The target was glutaredoxin.

Target sequence: MKVTVIGSHLCPDTLYALCKLTEKQADIDFKNLSASLPDLKQYLAVREQNEMYESVRRAGGIGIPYFELEDGTGTLDLNEVLARI

Starting nanobody sequence: EVQLVESGGGLVQPGGSLRLSCAASGFTFYASALSWVRQAPGKGLEWIGRIGYTGQTGYNPSLKSLVTISRDNSKNTLYLQMNSLRAEDTATYYCAKHRYTPLYGGDPLEELAYWGQGTTVTVSS

Here is the predicted structure of the unmutated complex.
């Protein structure tokens, strides 16, 4: 199963997610926000406008990792992704 | 003001192909998820598919082999490519913006907040 992961190599939760997805043999497409200004710009626009991130914005968090699956659905919950692989 | 304007509809012969376009304005297109929906005359709404902001697509299983959804963020445009069209594909086709990230197990139609006016496709000899 293909999984798009939006995160940063500097984020321990992102690294953990990549490890667990690799153990499940997922086809990972990693968008590293620390390495791509276009991906960072896109993510910031999503984080500022998307209702999924309301509590993240209030807490001052980054809201990564984010997972988008090959059916076009998305989630912040790694366990939800792992249960579907 | 959120605006979605569909175009490209018209008369097409059975077996033909057609590409519909949806021009978007009034919101940050590249950060949004979008869907195509159709309504045949006298029938209810039928969700066709969606595209997430990273480009991943999900389709109604009954239509998956006939359609392809794509987006061009530089033109703020959503596309629906339809192939091998049949008379039963005659419908008004709408593009729509999701209010948030599409959710697994959710009803895609309930996730849509803003709709275009529609473009009509007629498949007939």
């Amino acid at each position: 199963m293909k999984v798009t992961v939006i995160g940063s190599h500097l984020c321990p939760d992102t690294l953990y997610a990549l490890c667990k997805l690799t153990e499940k043999q997922a086809d990972i497409d990693f968008k590293n926000l620390s390495a791509s200004l276009p991906d960072l710009k896109q993510y910031l626009a999503v984080r500022e406008q998307n209702e999924m991130y309301e509590s993240v914005r209030r807490a001052g968090g980054i809201g990564i990792p984010y997972f988008e699956l090959e059916d076009g659905t998305g989630t912040l919950d790694l366990n939800e992704v792992l249960a579907r692989i | 003001e959120v605006q979605l304007v569909e175009s490209g509809g018209g008369l097409v012969q059975p077996g033909g192909s057609l590409r519909l376009s949806c021009a978007a304005s009034g919101f940050t297109f590249y950060a949004s998820a979008l869907s195509w929906v159709r309504q045949a005359p006298g029938k209810g709404l039928e969700w066709i598919g969606r595209i997430g902001y990273t480009g991943q697509t999900g389709y109604n299983p009954s239509l998956k082999s006939l359609v392809t959804i794509s987006r061009d963020n530089s033109k703020n445009t959503l596309y629906l490519q339809m192939n091998s069209l049949r008379a039963e594909d005659t419908a008004t086709y709408y593009c729509a913006k999701h209010r948030y990230t599409p959710l697994y197990g959710g009803d895609p139609l309930e996730e849509l907040a803003y709709w275009g006016q529609g473009t009509t496709v007629t498949v007939s000899s």

The structures and binding effects described here, however plausible, were computed rather than measured.

The first step was Y30W/R50P/G58A. Binder Y30 lay against target K41, Q42 and A45, while binder R50 and G58 hydrogen-bonded to the backbone of target D71. Probably, these substitutions left the binder holding on far less tightly. No reliable pose emerged, though proline could not have supplied arginine's side-chain hydrogen bond. The starting design remained the incumbent, the best so far and the basis for the next step.

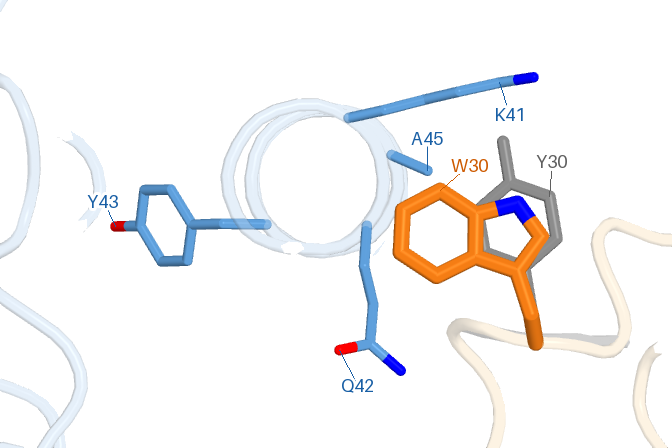
Y30W overlaid on the earlier pose near target K41, Q42 and A45, with the old side chain gray, the new one orange and target residues blue. Only one of the repeated predictions is pictured each time, with dashes for its possible hydrogen bonds; the text goes by what most predictions agree on, which may be fewer bonds.

G58R/T101N changed the same glycine along with T101 in CDR3, which hydrogen-bonded to target N50 and nestled against M52, Y66 and G74. Under this pair, predicted affinity moved sharply downward. The binder could not be placed with confidence, so neither substitution could be singled out.

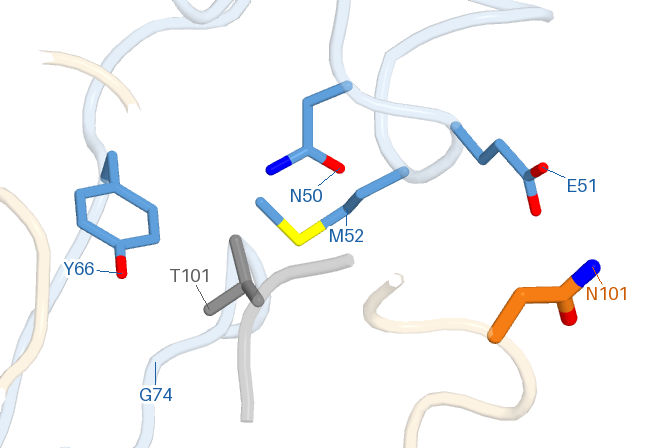
T101N overlaid on the earlier pose near target N50, M52 and Y66.

A31I/G52K enlarged two small residues: A31 touched target A45 and V46, and G52 grazed target E68 and G72. The takeaway was that modelled binding deteriorated badly. There was no dependable structure, but crowding at either site was plausible.

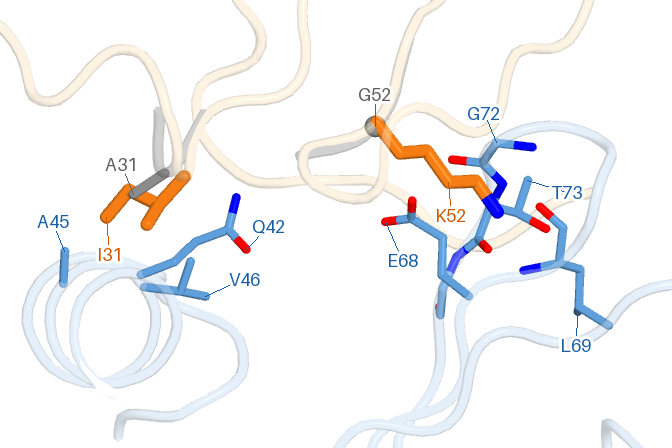
A31I/G52K overlaid on the earlier pose near target A45, V46, E68 and G72.

G52N/Y104R altered that glycine and Y104, whose ring rested on target T73 and R84. The variant was expected to bind much less tightly. Its pose was uncertain, although an arginine near target R84 might have been repelled.

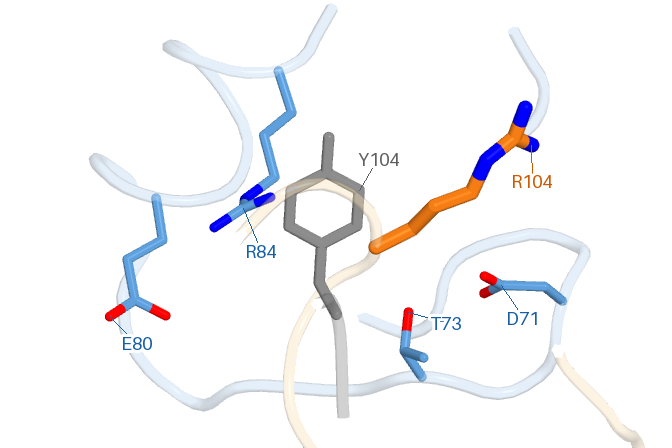
Y104R with target T73, E80 and R84.

Next came Y53I/T57H in CDR2. Binder Y53 contacted target Q42, V46 and Y66, while T57 only brushed the target's E70 to G72 loop. Computed affinity hardly moved, and the incumbent stayed. I53 kept the V46 and Y66 contacts and the backbone hydrogen bond to Q42, adding another to target E68, while H57 remained peripheral. Another hydrophobic side chain could apparently stand in for tyrosine here.

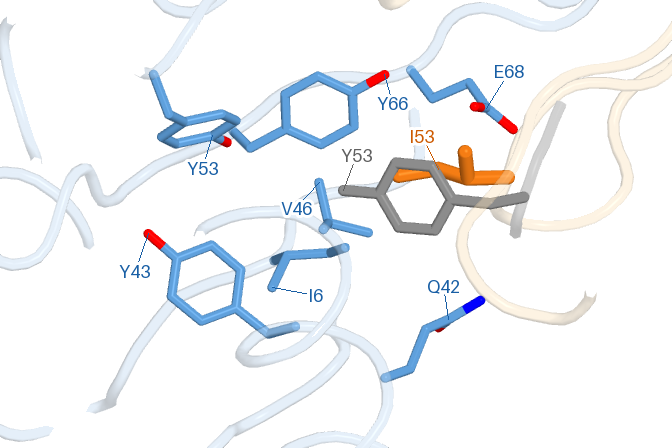
Y53I with target Q42, V46, Y66 and E68.

P102G/Y104F changed two residues that leaned on target T73, with P102 also making a backbone hydrogen bond to target G74. The upshot was that predicted binding deteriorated. No trustworthy pose showed why, but trading rigid proline for glycine may have loosened CDR3.

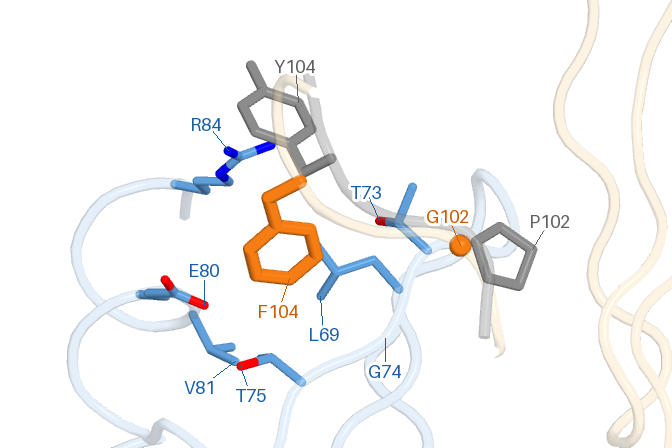
P102G/Y104F with target T73, G74 and R84.

In T54N/G55H, the old threonine sat against target T4 and I6 and hydrogen-bonded to E68, which the glycine scarcely reached. The modelled binder held on far less tightly. Its placement was unresolved, so the loss of threonine's branched shape or glycine's backbone freedom could only be suspected.

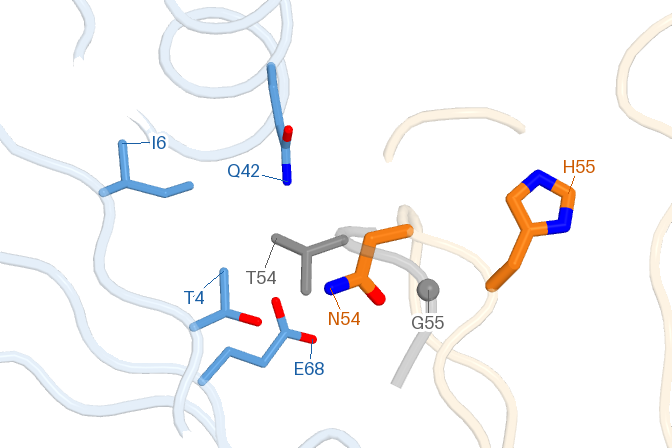
T54N/G55H with target T4, I6 and E68.

G52Y/L103Y/Y104W introduced large aromatics where G52 skimmed target E68 and G72, L103 skimmed target T73 and G74, and Y104 met target T73 and R84. Predicted affinity fell steeply, with no credible pose. Excess bulk was a reasonable guess, in keeping with the earlier lysine and asparagine at 52.

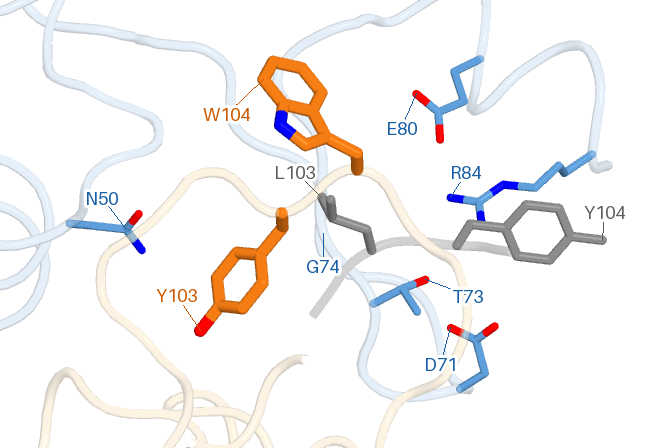
L103Y/Y104W overlaid on the earlier pose near target T73, G74 and R84.

T28Q/Y100G replaced a threonine hydrogen-bonded to target Q49 and a tyrosine in marginal contact with target N50 and E51. The takeaway: computed binding improved greatly, and this became the incumbent. Neither new residue made much contact. However, binder R99 gained a salt bridge and a backbone hydrogen bond with target E51, and binder T101 gained a backbone hydrogen bond to target N50. Glycine perhaps let its neighbours settle onto that loop, though it was not tested alone.

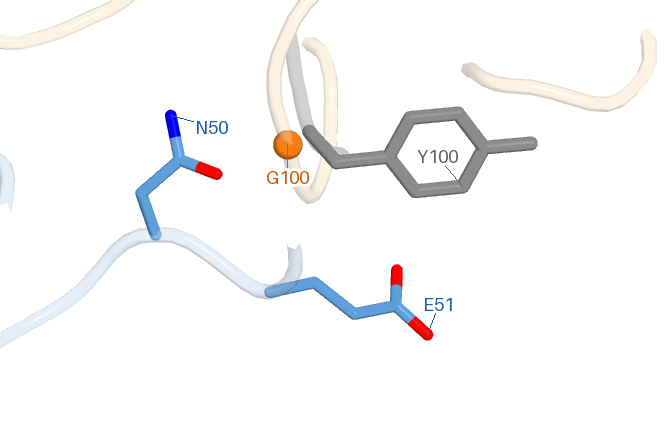
Y100G with target N50 and E51.

R50Q/R99N exchanged two arginines, by then salt-bridged to target D71 and E51 respectively, for amides. The binder was predicted to grip far less tightly. No firm pose resulted, but shorter, neutral side chains presumably served those acidic loops poorly.

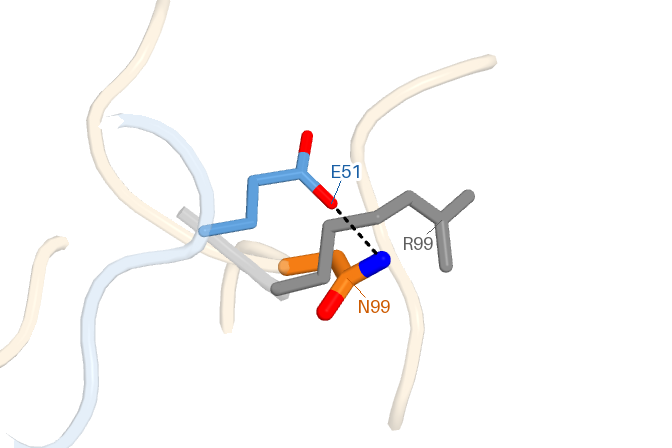
R99N with target E51.

Before S32M/T57V/Y104F, S32 hydrogen-bonded to target Q49, T57 skirted the target's D71 loop, and Y104 lay on target T73 and R84. Under these substitutions, modelled affinity moved downward. V57 and F104 kept their predecessors' contacts, whereas M32 lost the hydrogen bond, making the missing serine hydroxyl the likeliest cause.

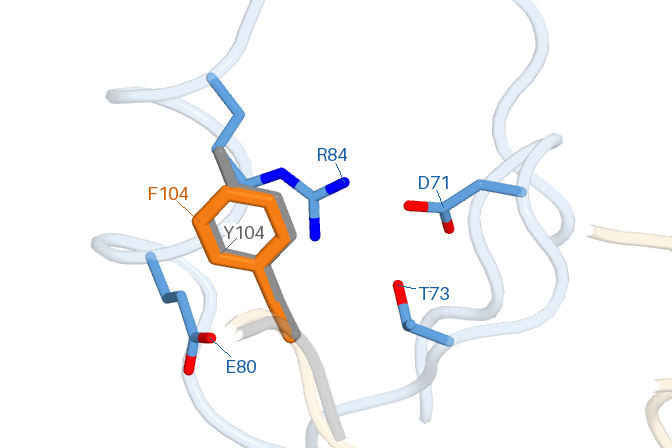
Y104F with target T73, E80 and R84.

Y53N/Y104D swapped out two rings, one against target I6, Q42, V46 and Y66, the other against target T73 and R84. In short, predicted binding deteriorated severely. N53 hydrogen-bonded to Y66 but no longer packed against I6 or Q42, and D104 sat near the negatively charged target E80. Reduced packing and charge repulsion could both have contributed.

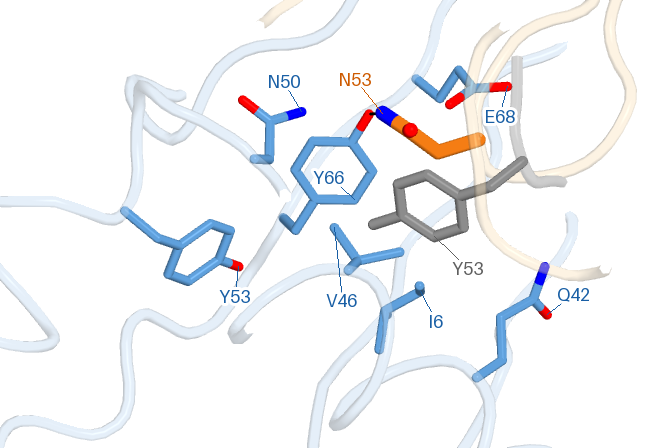
Y53N with target I6, V46 and Y66.

Q56N/Y104I shortened a glutamine lying along target E68, L69 and E70 and again replaced the ring on target T73 and R84. The variant was expected to bind more tightly and became the incumbent. N56 hydrogen-bonded to target K2, T4, E68 and the L69 backbone, while I104 fitted against target L69, T75 and E80. Either gain might have outweighed the backbone hydrogen bonds lost by binder T54 and R99.

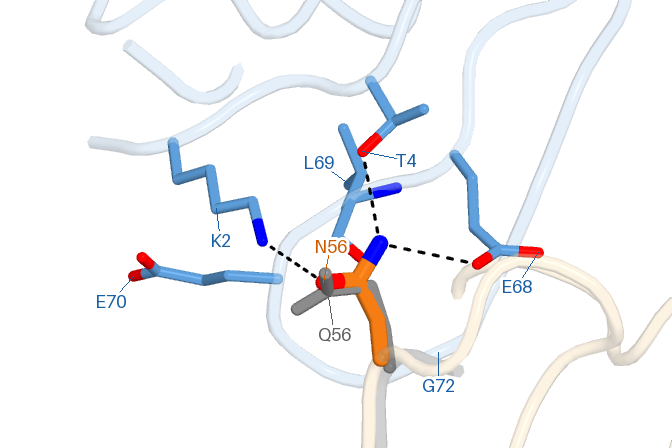
Q56N with target K2, T4, E68 and L69.

Y53F/N56Y removed the hydroxyl from the ring on target Q42, V46 and Y66 and replaced that hydrogen-bonding asparagine. Computed affinity moved upward, and both substitutions were carried forward. F53 also reached target I6, Y56 spread over target K2, V3 and T4 as well as E68 to E70, and the two lost backbone bonds returned. Broader packing on the target's strands seemed to compensate for the polar contacts given up at 56.

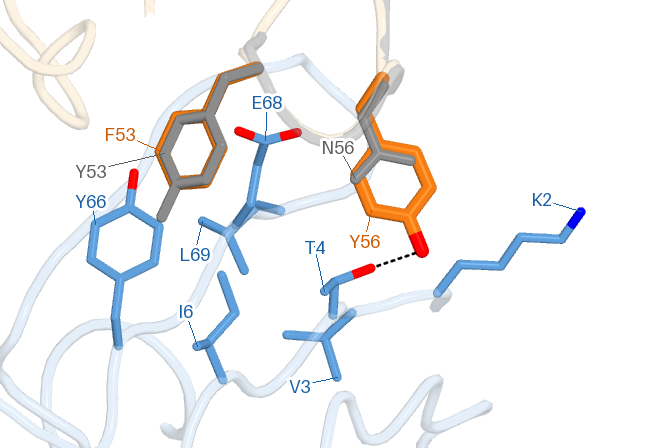
Y53F/N56Y with target K2, T4, I6 and Y66.

Q28T/G52S/Y56N changed Q28, loosely beside target A45 and Q49, G52, loosely beside target E68 and G72, and the tyrosine just laid across the strands. The takeaway was that predicted binding improved, giving a new incumbent. T28 hydrogen-bonded to Q49, and S52 hydrogen-bonded to E68 while touching G72. N56 covered less surface than tyrosine but also bonded to E68. Serine was plausibly small enough to fit where larger residues had not, although its share of the gain was not isolated.

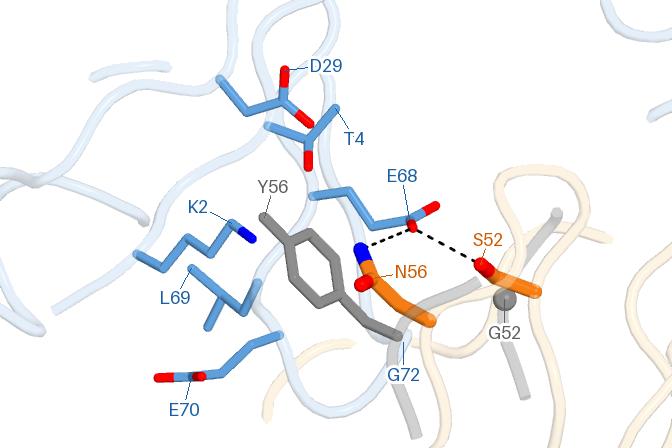
G52S/Y56N with target T4, E68, E70 and G72.

Going into F53I/T57Y/I104Y, F53 contacted target I6, Q42, Y43, V46 and Y66, T57 sat at the margin, and I104 contacted target L69, T73 to T75, E80 and R84. The modelled variant bound far less tightly. I53 packed against only V46 and Y66, Y104 kept only R84, and binder G58 lost its bond to target D71. Since isoleucine at 53 had been tolerated earlier, the loss probably also reflected the other substitutions or the changed surroundings.

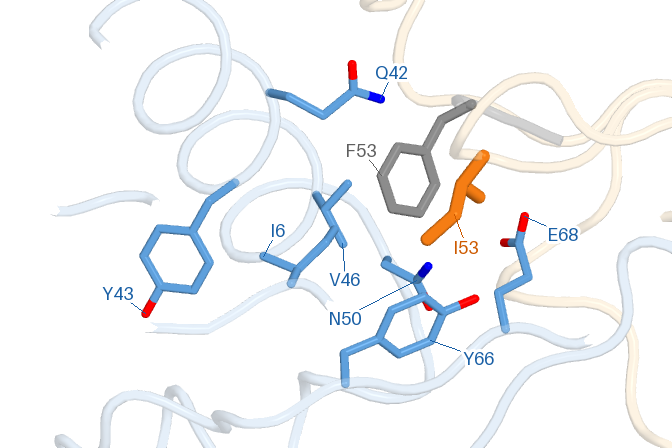
F53I with target I6, Y43, V46 and Y66.

P102T/I104F replaced that same isoleucine and the proline whose backbone bonded to target G74. Predicted affinity dropped a long way. T102 still touched target T73 but lost the bond, and F104 kept target L69, E80 and R84 while leaving T73 to T75. CDR3 seemed to have lost its close fit along that strand.

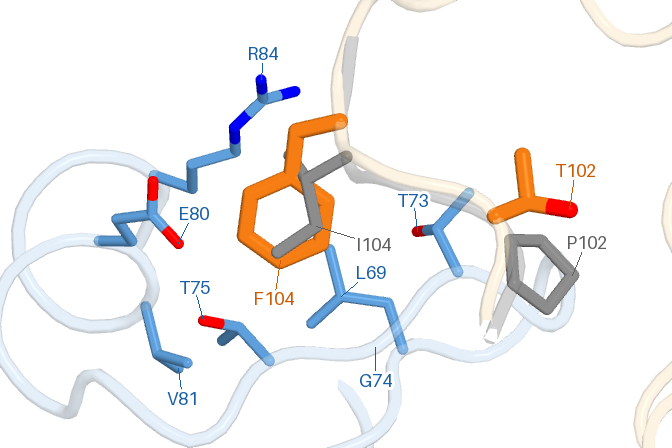
P102T/I104F with target L69, T73, G74 and R84.

I104T/G105Y put a polar residue in place of the isoleucine and a ring in place of a glycine that just reached target R84. The bottom line was that computed binding deteriorated greatly. Neither new residue held a consistent target contact. Threonine is branched like isoleucine, but was perhaps too small and polar for this patch.

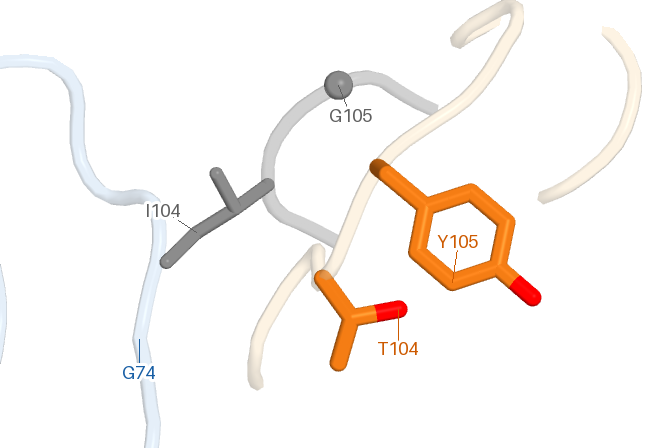
I104T/G105Y near target G74, with the old binder overlaid on the new pose.

Y30F/R99K changed the tyrosine on target Q42 and A45 and the arginine against target E51. Probably, the pair left the binder holding on about as tightly, so the incumbent stayed. Both new residues reproduced the old packing and backbone hydrogen bonds, suggesting that neither the hydroxyl nor the guanidinium group was essential.

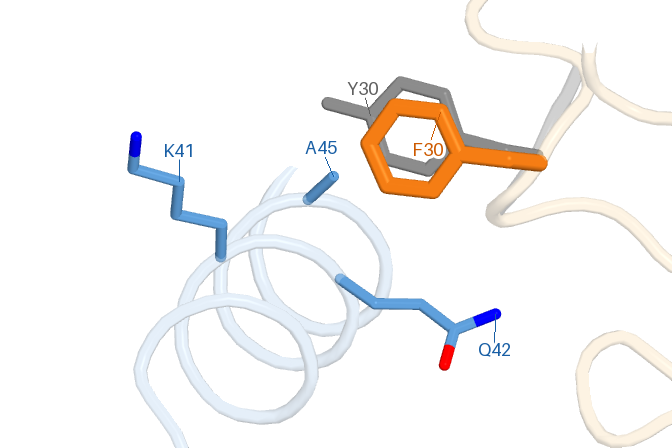
Y30F with target K41, Q42 and A45.

The best design overall was the one produced by Q28T/G52S/Y56N. It differed from the start by G52S/Y53F/Q56N/Y100G/Y104I and was predicted to bind far more tightly.

Its sequence: EVQLVESGGGLVQPGGSLRLSCAASGFTFYASALSWVRQAPGKGLEWIGRISFTGNTGYNPSLKSLVTISRDNSKNTLYLQMNSLRAEDTATYYCAKHRGTPLIGGDPLEELAYWGQGTTVTVSS

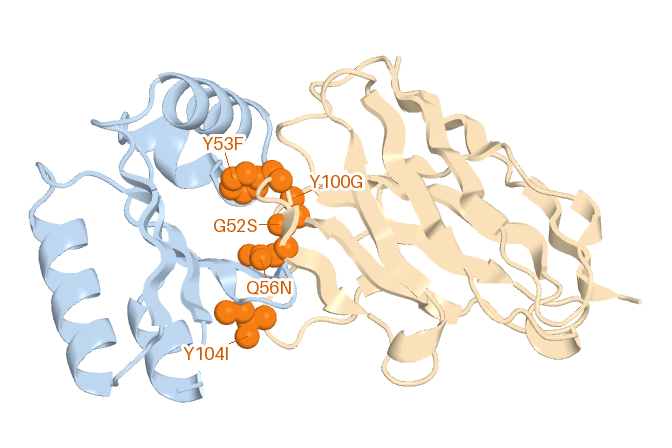
The whole final complex, with the target pale blue, the binder pale orange and side chains that differ from the start as orange spheres.

Although substitutions always came in groups, the predictions favored two hydrophobic anchors on the binder: phenylalanine at 53, among target I6, V46 and Y66, and isoleucine at 104, among target L69, T73 to T75, E80 and R84. Around these they favored compact hydrogen-bonding residues, with T28 and S32 facing target Q49, and S52, T54 and N56 facing target E68. Positive side chains at binder 50 and 99 suited target D71 and E51. Glycine at 100 accompanied a closer CDR3 fit, and binder G58, T101 and P102 supplied hydrogen bonds to target D71, N50 and G74 respectively.

The predictions disfavored variants with residues larger than serine at 52, asparagine at 53, or charged, polar or aromatic replacements for I104. The same went for variants that neutralized both arginines or gave up P102.